The target is ribosome maturation factor RimM from Hyphomicrobiales, a bacterial protein that helps assemble the small ribosomal subunit. The site lies in the C-terminal part of the sequence shown, where strands, loops and a short helix meet.

Target sequence: MTTPSILIGRITGAHGIRGAVKLASFAASPADIAKYGPLSASDGRVFEIAHLKPAKDGFIADLESVRDRDAAEALRGVDLYVAREKLPPPAAGEFYLVDLVGKQVKAAGKEIGSVTGIQNFGAGDLLELDNGLLVPVLFVNSTEDQNITVDLPEGYLDTSEAPPRGQNGRP

The binder was a nanobody, numbered here sequentially along its chain, and its starting design could not be placed confidently on the target.

Starting nanobody: QVQLQESGGGLVQAGGSLRLSCAASGSIAGNSFMGWYRQAPGKQREFVAISVGVFVRSAGSVKGRFTISRDNAKNTVYLQMNSLEPEDTAVYYCNVYQRGTSYWGQGTQVTVSA

This is the structural model for those sequences.
Amino acid sequence: MTTPSILIGRITGAHGIRGAVKLASFAASPADIAKYGPLSASDGRVFEIAHLKPAKDGFIADLESVRDRDAAEALRGVDLYVAREKLPPPAAGEFYLVDLVGKQVKAAGKEIGSVTGIQNFGAGDLLELDNGLLVPVLFVNSTEDQNITVDLPEGYLDTSEAPPRGQNGRP
Amino acid sequence: QVQLQESGGGLVQAGGSLRLSCAASGSIAGNSFMGWYRQAPGKQREFVAISVGVFVRSAGSVKGRFTISRDNAKNTVYLQMNSLEPEDTAVYYCNVYQRGTSYWGQGTQVTVSA
Repeated sequence: MTTPSILIGRITGAHGIRGAVKLASFAASPADIAKYGPLSASDGRVFEIAHLKPAKDGFIADLESVRDRDAAEALRGVDLYVAREKLPPPAAGEFYLVDLVGKQVKAAGKEIGSVTGIQNFGAGDLLELDNGLLVPVLFVNSTEDQNITVDLPEGYLDTSEAPPRGQNGRP
Repeated sequence: QVQLQESGGGLVQAGGSLRLSCAASGSIAGNSFMGWYRQAPGKQREFVAISVGVFVRSAGSVKGRFTISRDNAKNTVYLQMNSLEPEDTAVYYCNVYQRGTSYWGQGTQVTVSA
């Protein structure tokens, strides 16, 4: 059983000859990528940011164990992840959106899907469900255990497309 | 596999109205994301209005003046723009997101003269 890991950055190339890297940050506040402690690659390697400075297209980062350009260039394209538990606990009554991934979503007592991701198109965060449905986070009423309860406007689930399969109840 | 075609742009005097249409080819679920965005010269693209099912939301700068609507039978989303101001001058883009894929139209120019 693995703790969720959050894609938080990407190494986009080497910088200079002393092992610094170019770094794209996906943190909500981009410079905070340096504050989460060790970051993991998908292959299990661990990197620590010793120093971070802004650059035109992201950041320049000094990594603790990377000392020359050849080592830095070998890291091009590496995605960096942080474990969810490295983020501070949410305040009472609040939640991190990443914590909603994997939970079942219920509307009026009926399961309508499970969260597979979070989307944001510039107008606020949306839960993306395993059936493709998008549900604005502002409709979330409660998040307990493995369930999210949402309050949907009337007609939100209606569609002019073909009816759901399985009406007769036989596989 | 979804193709979007915007229409309804043009030149209009300040205070006037325009209605943009975005017709989609291919199947779009009635509760999918559809939206309007705009980009003025020298500025970043910004959201104008979105629709997810019956949920709609508009950017603060156009609240009360622009209304998004959709006609699922026609696979079309609309943007009614009233009380236009010169600051609304931009290329307006239609966007649809469903099943992990975002589709964009080519844009339609809206120019508001003083």

All structures and binding effects described here were computed, and none has been tested by experiment.

The first variant, A29S/G53D, added a hydroxyl to CDR1 and a carboxylate to CDR2, at positions with no dependable contacts yet. Predicted affinity fell. The model still offered no reliable arrangement, so contacts could not explain the decline, and the starting sequence remained the working design.

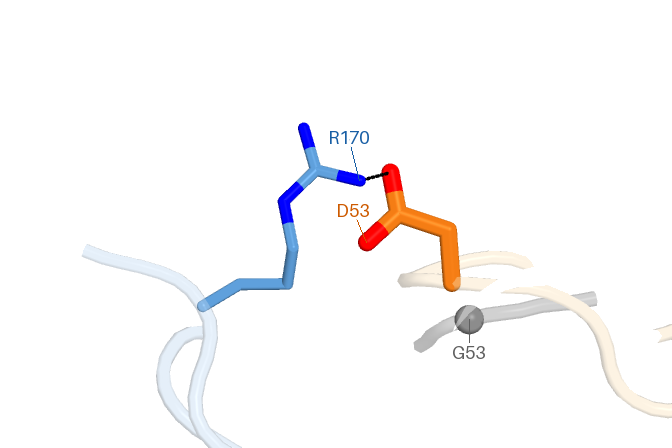
G53D is shown near target Arg170, with the old binder laid onto the new pose, the old side chain gray, the new one orange and target residues blue. Each close-up shows one of several predicted models, with close polar atoms joined by dashes; the description keeps to bonds found in a majority of the models.

G30W/N31R/V52I/F55Y enlarged two residues in CDR1 and two in CDR2, none of which had an established partner. Predicted binding improved, and this became the working design. In CDR1, Trp30 lay against target Glu161, while Arg31 met target Leu133 and Leu157 and hydrogen-bonded to the Leu157 backbone. In CDR2, Ile52 touched target Leu126 and Tyr156, and Tyr55 covered target Pro136, Phe139 and Tyr156. Larger side chains plausibly gave the loops more grip on this partly hydrophobic surface, though no single replacement could be credited.

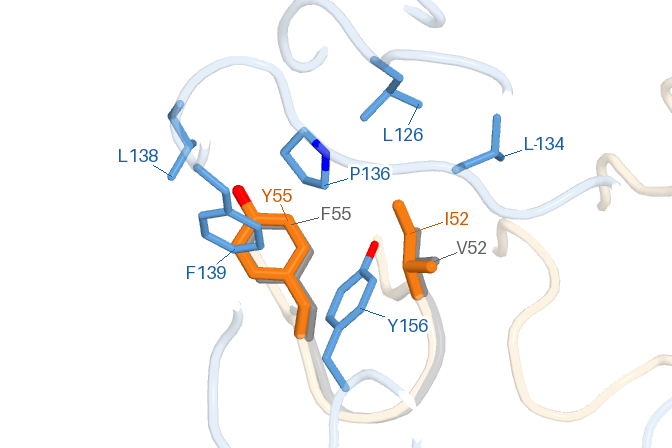
F55Y and V52I appear with target Leu126, Pro136, Phe139 and Tyr156, the old binder laid onto the new pose.

F33L replaced a CDR1 ring that rested on target Phe121 and Leu126. It was predicted to strengthen binding and was carried forward. Leu33 kept Phe121 and exchanged Leu126 for target Leu134, while the binder shifted and brought its Arg57 against target Ala123. A smaller, branched side chain may have let the two hydrophobic surfaces settle together more comfortably.

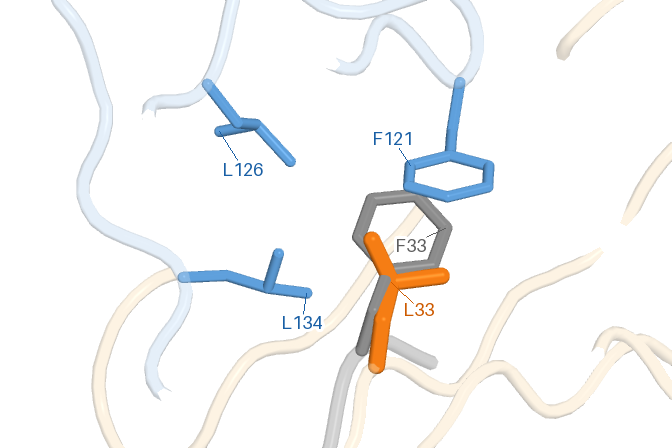
F33L is shown among target Phe121, Leu126 and Leu134.

I52P/S102T altered the binder's Ile52, which contacted target Leu126, and Ser102 in CDR3, which only grazed target Phe121. Predicted affinity fell sharply, and the working design stayed. No dependable complex emerged. Proline could have distorted CDR2 or left a hydrophobic gap, but its effect was not separated from that of the threonine.

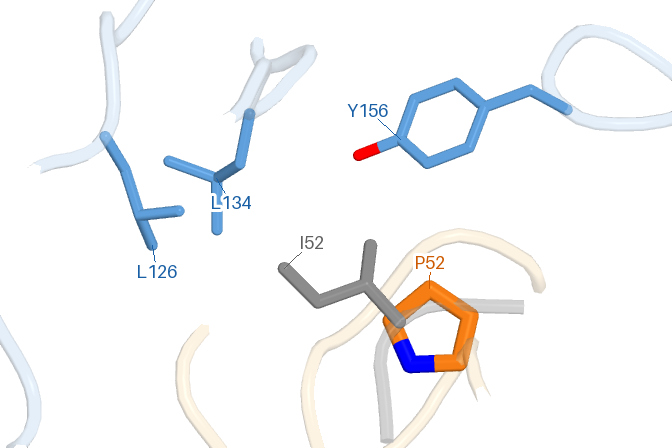
I52P appears near target Leu126, Leu134 and Tyr156, with the variant laid onto the earlier pose.

Y97W changed a CDR3 tyrosine that hydrogen-bonded to target Gln119 and Glu128 and lay against target Phe121, Glu128 and Leu134. Predicted binding was greatly reduced, so the tyrosine was kept. Trp97 touched all four target residues but made neither hydrogen bond. This suggested that the site needed a well-placed hydroxyl as well as a ring, and that extra aromatic surface was no substitute.

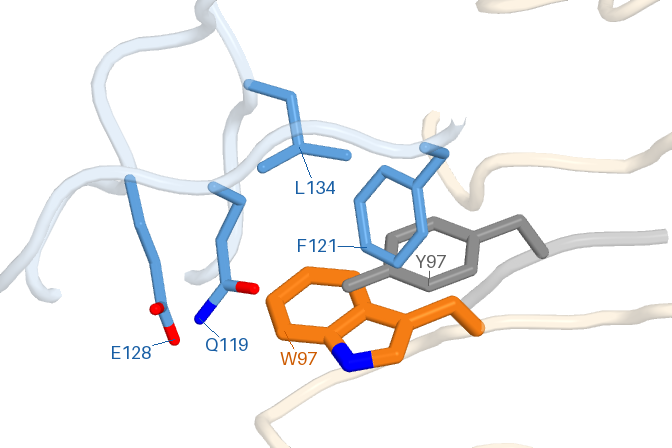
Y97W is shown with target Gln119, Phe121, Glu128 and Leu134.

W30E/R31K/Y97G/S102G changed Tyr97 and Ser102 again, along with two CDR1 residues. The binder's Trp30 then ran along target Asp158, Thr159 and Ser160, hydrogen-bonding to the Asp158 backbone, and its Arg31 touched target Leu133. The set was predicted to weaken binding severely and was dropped. The binder lost its defined placement. Removing two aromatic side chains and putting a carboxylate beside an acidic loop were both plausible causes.

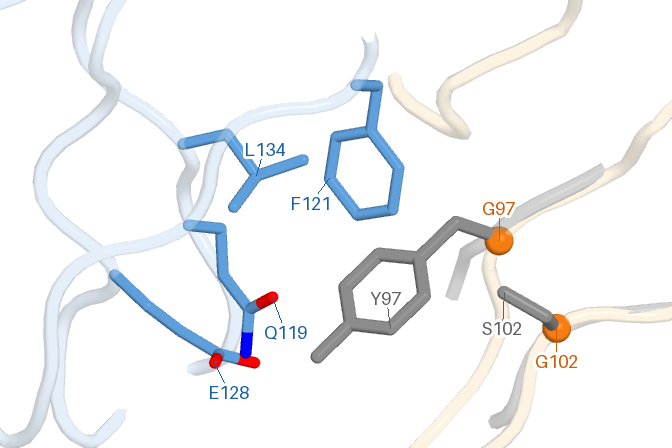
Y97G and S102G appear with target Gln119, Phe121, Glu128 and Leu134, the variant laid onto the earlier pose.

V54A trimmed a CDR2 valine that leaned on target Tyr156. Predicted binding was essentially unchanged, and the working design stood. The binder shifted, leaving Ala54 just brushing target Glu161. The valine's contact was apparently dispensable, or the shift made up for it.

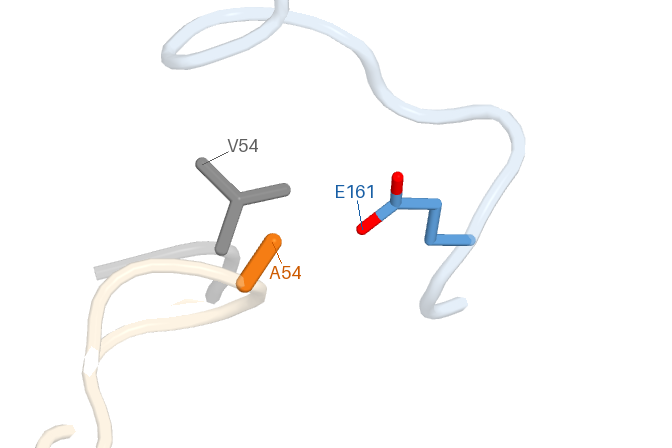
V54A is shown near target Glu161, with the old binder laid onto the new pose.

V54T gave the same Tyr156-facing position a polar side chain of valine's shape. Predicted affinity stayed about level, so valine was retained. Thr54 met target Glu161, and the binder's Ile52 picked up target Leu134. Together with the alanine result, this implied that position 54 accepted small residues, whether polar or not.

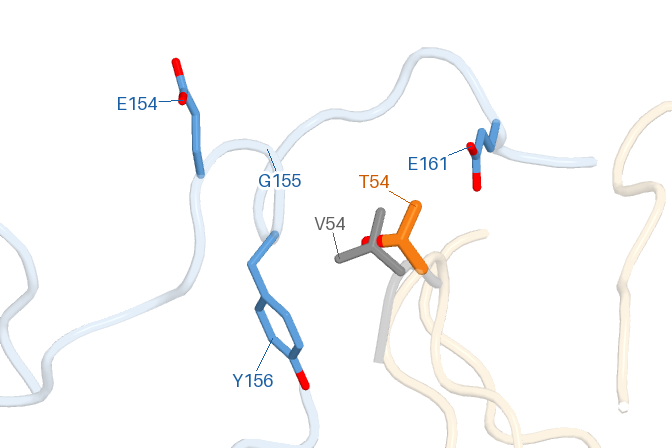
V54T appears with target Glu154, Gly155, Tyr156 and Glu161.

A29P/R57E replaced a CDR1 alanine with no lasting target contact and reversed the charge of a CDR2 residue touching target Ala123. Predicted affinity rose, making this the working design. Pro29 still had no regular partner, and Glu57 still touched Ala123. However, the binder moved, so that its Trp30 gained target Glu161 and its Arg31 gained target Asp158. Proline may have steadied CDR1 in a useful shape, but the direct contacts did not reveal which replacement helped.

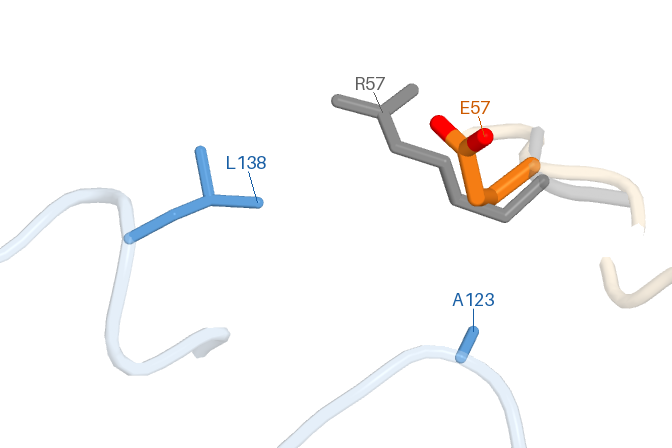
R57E is shown with target Ala123 and Leu138.

I52N put an amide in place of the isoleucine resting on target Leu126. It was predicted to diminish binding greatly and was not adopted. The model could no longer seat the binder with confidence. Asparagine is close to isoleucine in size, so the likely problem was polarity, since a leucine side chain offers an amide no hydrogen-bonding partner.

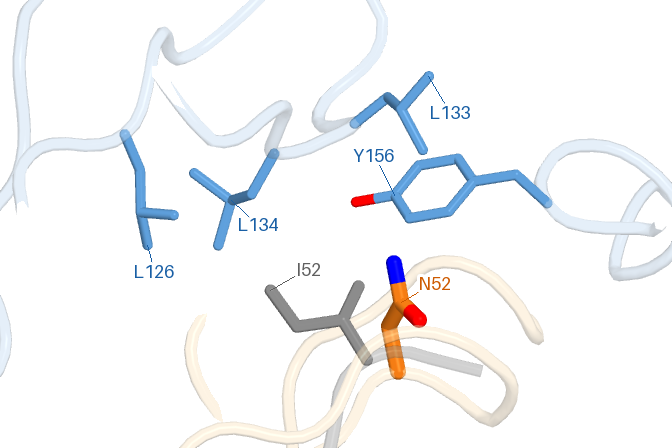
I52N appears among target Leu126, Leu133, Leu134 and Tyr156.

R31N/V54A/Y97R/G100A spanned all three binding loops. The binder's Arg31 had contacted target Leu133, Leu157 and Asp158 and bonded to the Leu157 backbone, and its Val54 had touched target Gly155 and Tyr156. In CDR3, Tyr97 held its two hydrogen bonds and Gly100 skimmed target Glu128. Predicted binding dropped steeply, leaving the working design in place. No reliable complex formed in the model. Since V54A alone had been tolerated earlier, the loss of Tyr97 or Arg31 seemed a likelier cause.

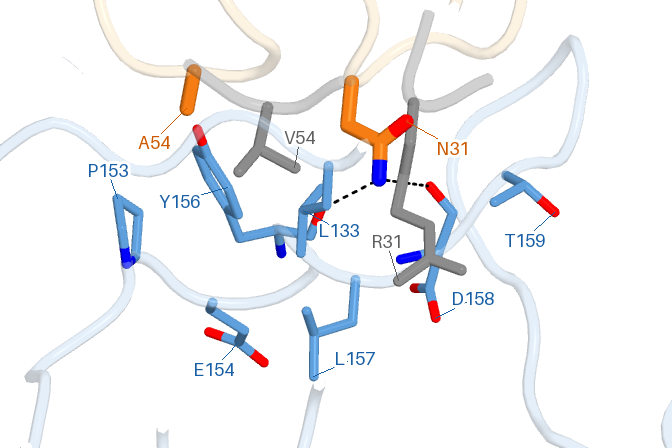
R31N and V54A are shown with target Leu133, Tyr156, Leu157 and Asp158.

W30R/R31N/I52V/E57D again replaced Arg31, together with the binder's Trp30 (on target Thr159, Ser160 and Glu161), Ile52 (on Leu126) and Glu57 (on Ala123). Predicted affinity fell, and the variant was set aside. Arg30 touched Thr159 and bonded to the Ser160 backbone, Asn31 bonded to the target's Tyr156 backbone, and Asp57 kept Ala123. Val52 only grazed its neighbors. The binder's Val54 traded target Gly155 and Tyr156 for Pro153, its Tyr55 gained target Leu138, and its framework Tyr37 stopped packing against target Phe121. The new hydrogen bonds apparently did not repay the lost packing.

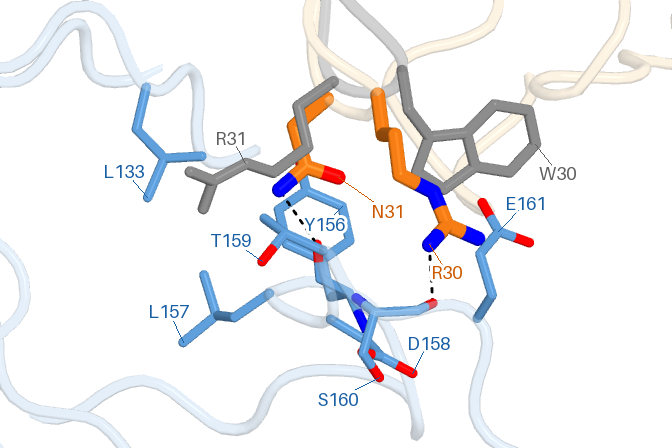
W30R and R31N appear beside target Leu133 and the stretch from Tyr156 to Glu161.

I50K/Y97W placed a charge at a CDR2 position touching target Ala123 and again exchanged the tyrosine bonded to target Gln119 and Glu128. Predicted binding was much reduced, and neither replacement was kept. The binder's position became uncertain. Y97W had been costly in the predictions by itself, so the lysine's share could not be judged.

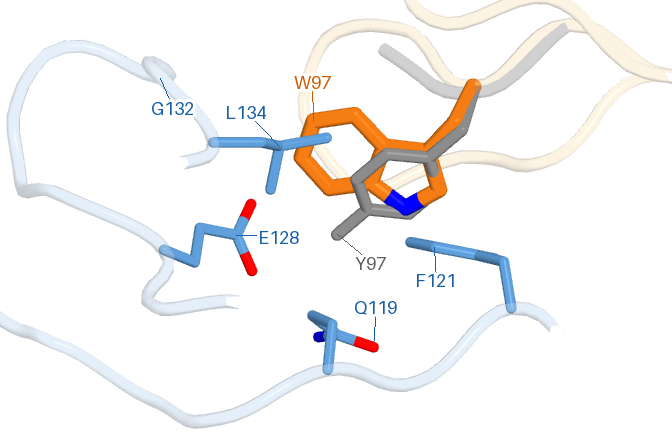
Y97W is shown with target Gln119, Phe121, Glu128 and Leu134, the variant laid onto the earlier pose.

R31S/L33V/Y97R/R99G changed the binder's Arg31 and Tyr97 once more. It also shortened Leu33, which contacted target Phe121 and Leu134, and removed the side chain of Arg99, which touched target Gly132 and bonded to the target's Asn131 backbone. The combination was predicted to weaken binding drastically and was discarded. No trustworthy placement remained, probably because several supports were withdrawn at once. An arginine at position 97 might in principle pair with target Glu128, but neither variant carrying it showed any sign of that.

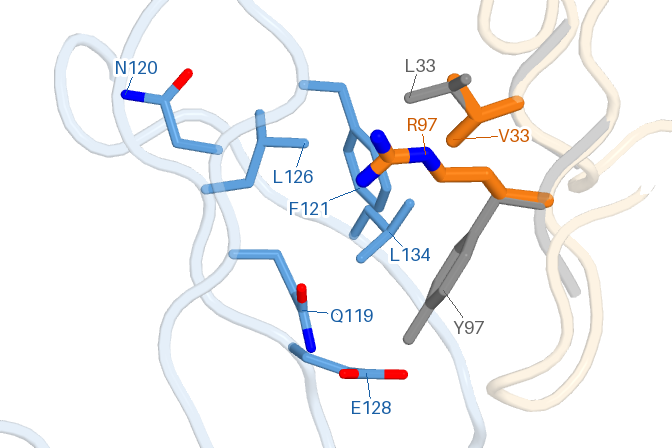
Y97R and L33V appear with target Gln119, Phe121, Glu128 and Leu134, the variant laid onto the earlier pose.

I52V, now by itself, took one carbon from the side chain touching target Leu126. Predicted affinity fell a long way, so isoleucine stayed. Val52 lost Leu126 and made only glancing contact with target Leu134 and Tyr156. Although the binder's Tyr55 gained target Leu138, its Trp30, Arg31 and Tyr37 lost packing against target Ser160, Asp158 and Phe121, respectively. Isoleucine's extra reach seemed to help seat the whole interface, which would explain why so small a change spread so far.

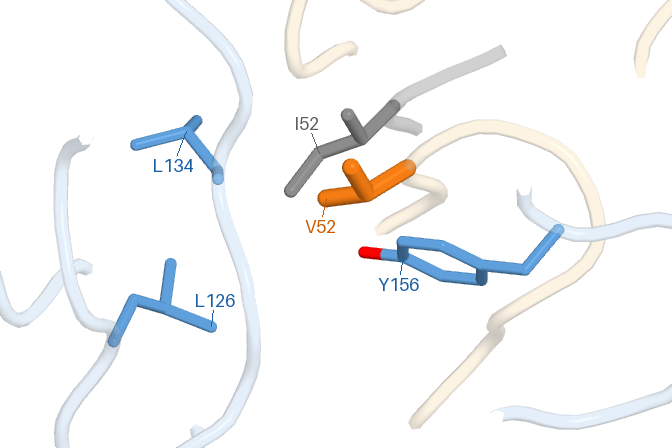
I52V is shown among target Leu126, Leu134 and Tyr156.

Y55R replaced the CDR2 ring covering target Pro136, Phe139 and Tyr156. Predicted binding was heavily reduced, and the working design was retained. The model found no dependable way to dock the variant. A proline and two aromatic rings suit a flat partner, and a flexible, charged arginine probably covered them poorly.

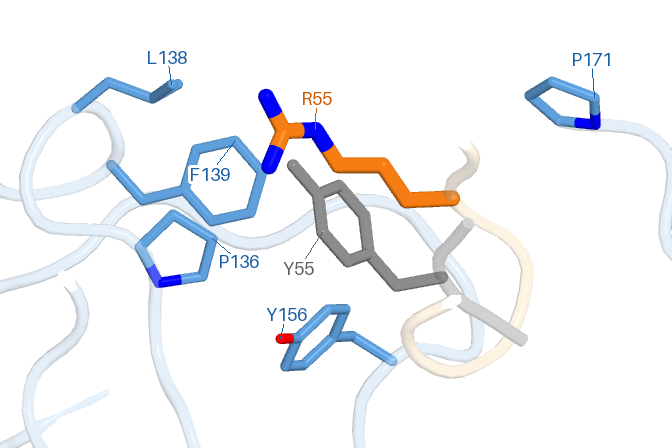
Y55R appears with target Pro136, Leu138, Phe139 and Tyr156.

W30Y/R31D/I52V/E57D altered the two CDR1 residues lining target Leu133 and the Leu157 to Glu161 loop, plus the CDR2 contacts with target Leu126 and Ala123. It was predicted to diminish binding markedly and was not carried forward. Of that loop, Tyr30 held only Thr159, while Asp31 kept just Leu133 and lost the backbone hydrogen bond. Val52 scarcely reached target Leu134 and Tyr156, Asp57 stayed on Ala123, and the binder's Tyr55 added target Leu138. Aspartate was likely a poor neighbor for an acidic loop, though I52V alone could have accounted for the decline.

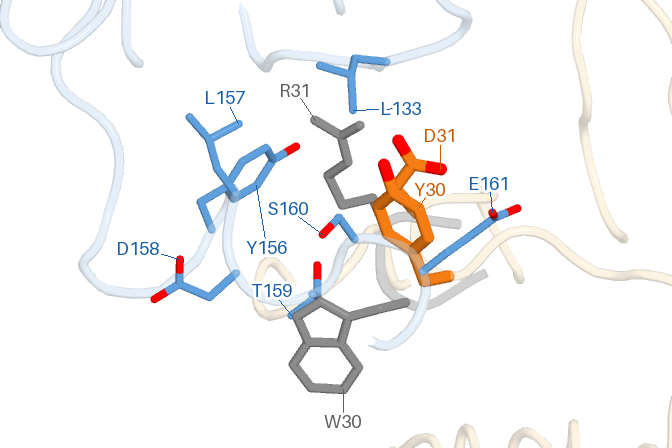
W30Y and R31D are shown with target Leu133, Leu157, Asp158 and Thr159.

P29R/W30R/R31N/I52V changed the binder's Pro29, which had no steady partner, the same two loop-facing CDR1 residues, and Ile52 on target Leu126. Predicted affinity fell, and the working design held. Arg29 formed a salt bridge with target Glu161 and bonded to the target's Asn131 backbone, and Arg30 formed a salt bridge with target Asp158. Asn31 made only faint contacts, Val52 rested on target Tyr156, and Tyr55 gained target Leu138. As with the other variant combining W30R/R31N with I52V, the loss was milder than for I52V alone, so positive charge at the acidic loop may have partly compensated.

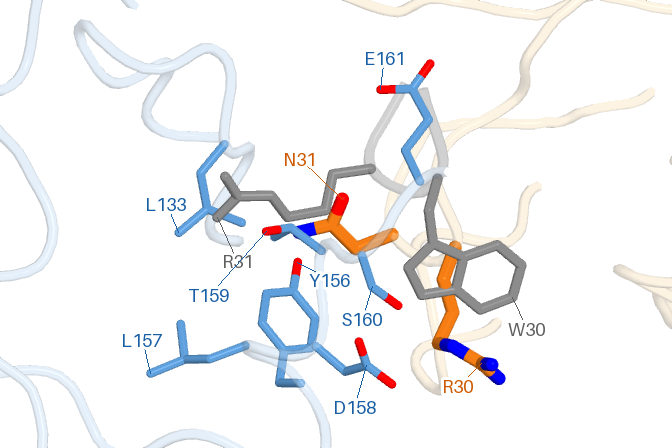
R31N and W30R appear with target Leu133, Asp158, Thr159 and Glu161.

The best design overall was the one reached with A29P/R57E, carrying A29P/G30W/N31R/F33L/V52I/F55Y/R57E relative to the start. Its predicted binding was far stronger than that of the starting nanobody, although confidence in the modeled interface was only moderate.

Final nanobody: QVQLQESGGGLVQAGGSLRLSCAASGSIPWRSLMGWYRQAPGKQREFVAISIGVYVESAGSVKGRFTISRDNAKNTVYLQMNSLEPEDTAVYYCNVYQRGTSYWGQGTQVTVSA

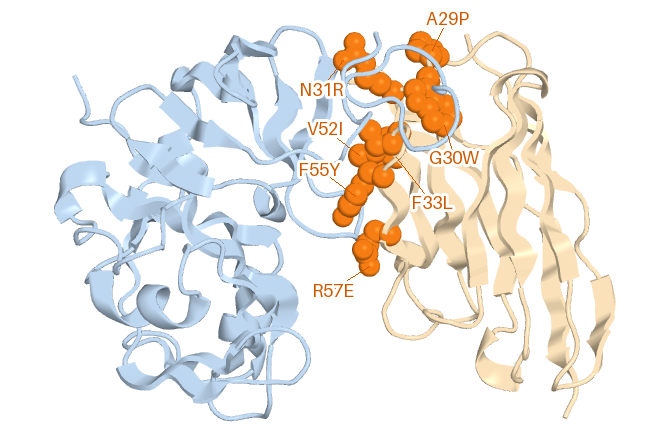
The whole final complex is shown with the target pale blue, the binder pale orange and the side chains that differ from the start as orange spheres.

Overall, the predictions favored close hydrophobic packing with a few well-placed hydrogen bonds. Single replacements gave the clearest evidence, supporting isoleucine at binder position 52 against target Leu126, leucine at 33 against target Phe121 and Leu134, and tyrosine at 55 over target Pro136, Phe139 and Tyr156. They also supported tyrosine at 97, which both packed and bonded to target Gln119 and Glu128.

Along the target's acidic loop, the models favored the binder's Trp30 and Arg31, though these were only changed in groups, as were Pro29 and Glu57. The binder's Tyr37, Phe47 and Ile50 lined target Phe121 to Ala123, and its Arg99 bonded to the target's Asn131 backbone, but none was tested alone. Binder position 54 tolerated valine, alanine or threonine. The predictions argued against a shorter or polar residue at 52, arginine at 55, any tested substitute for Tyr97, and giving up snug packing in exchange for new salt bridges.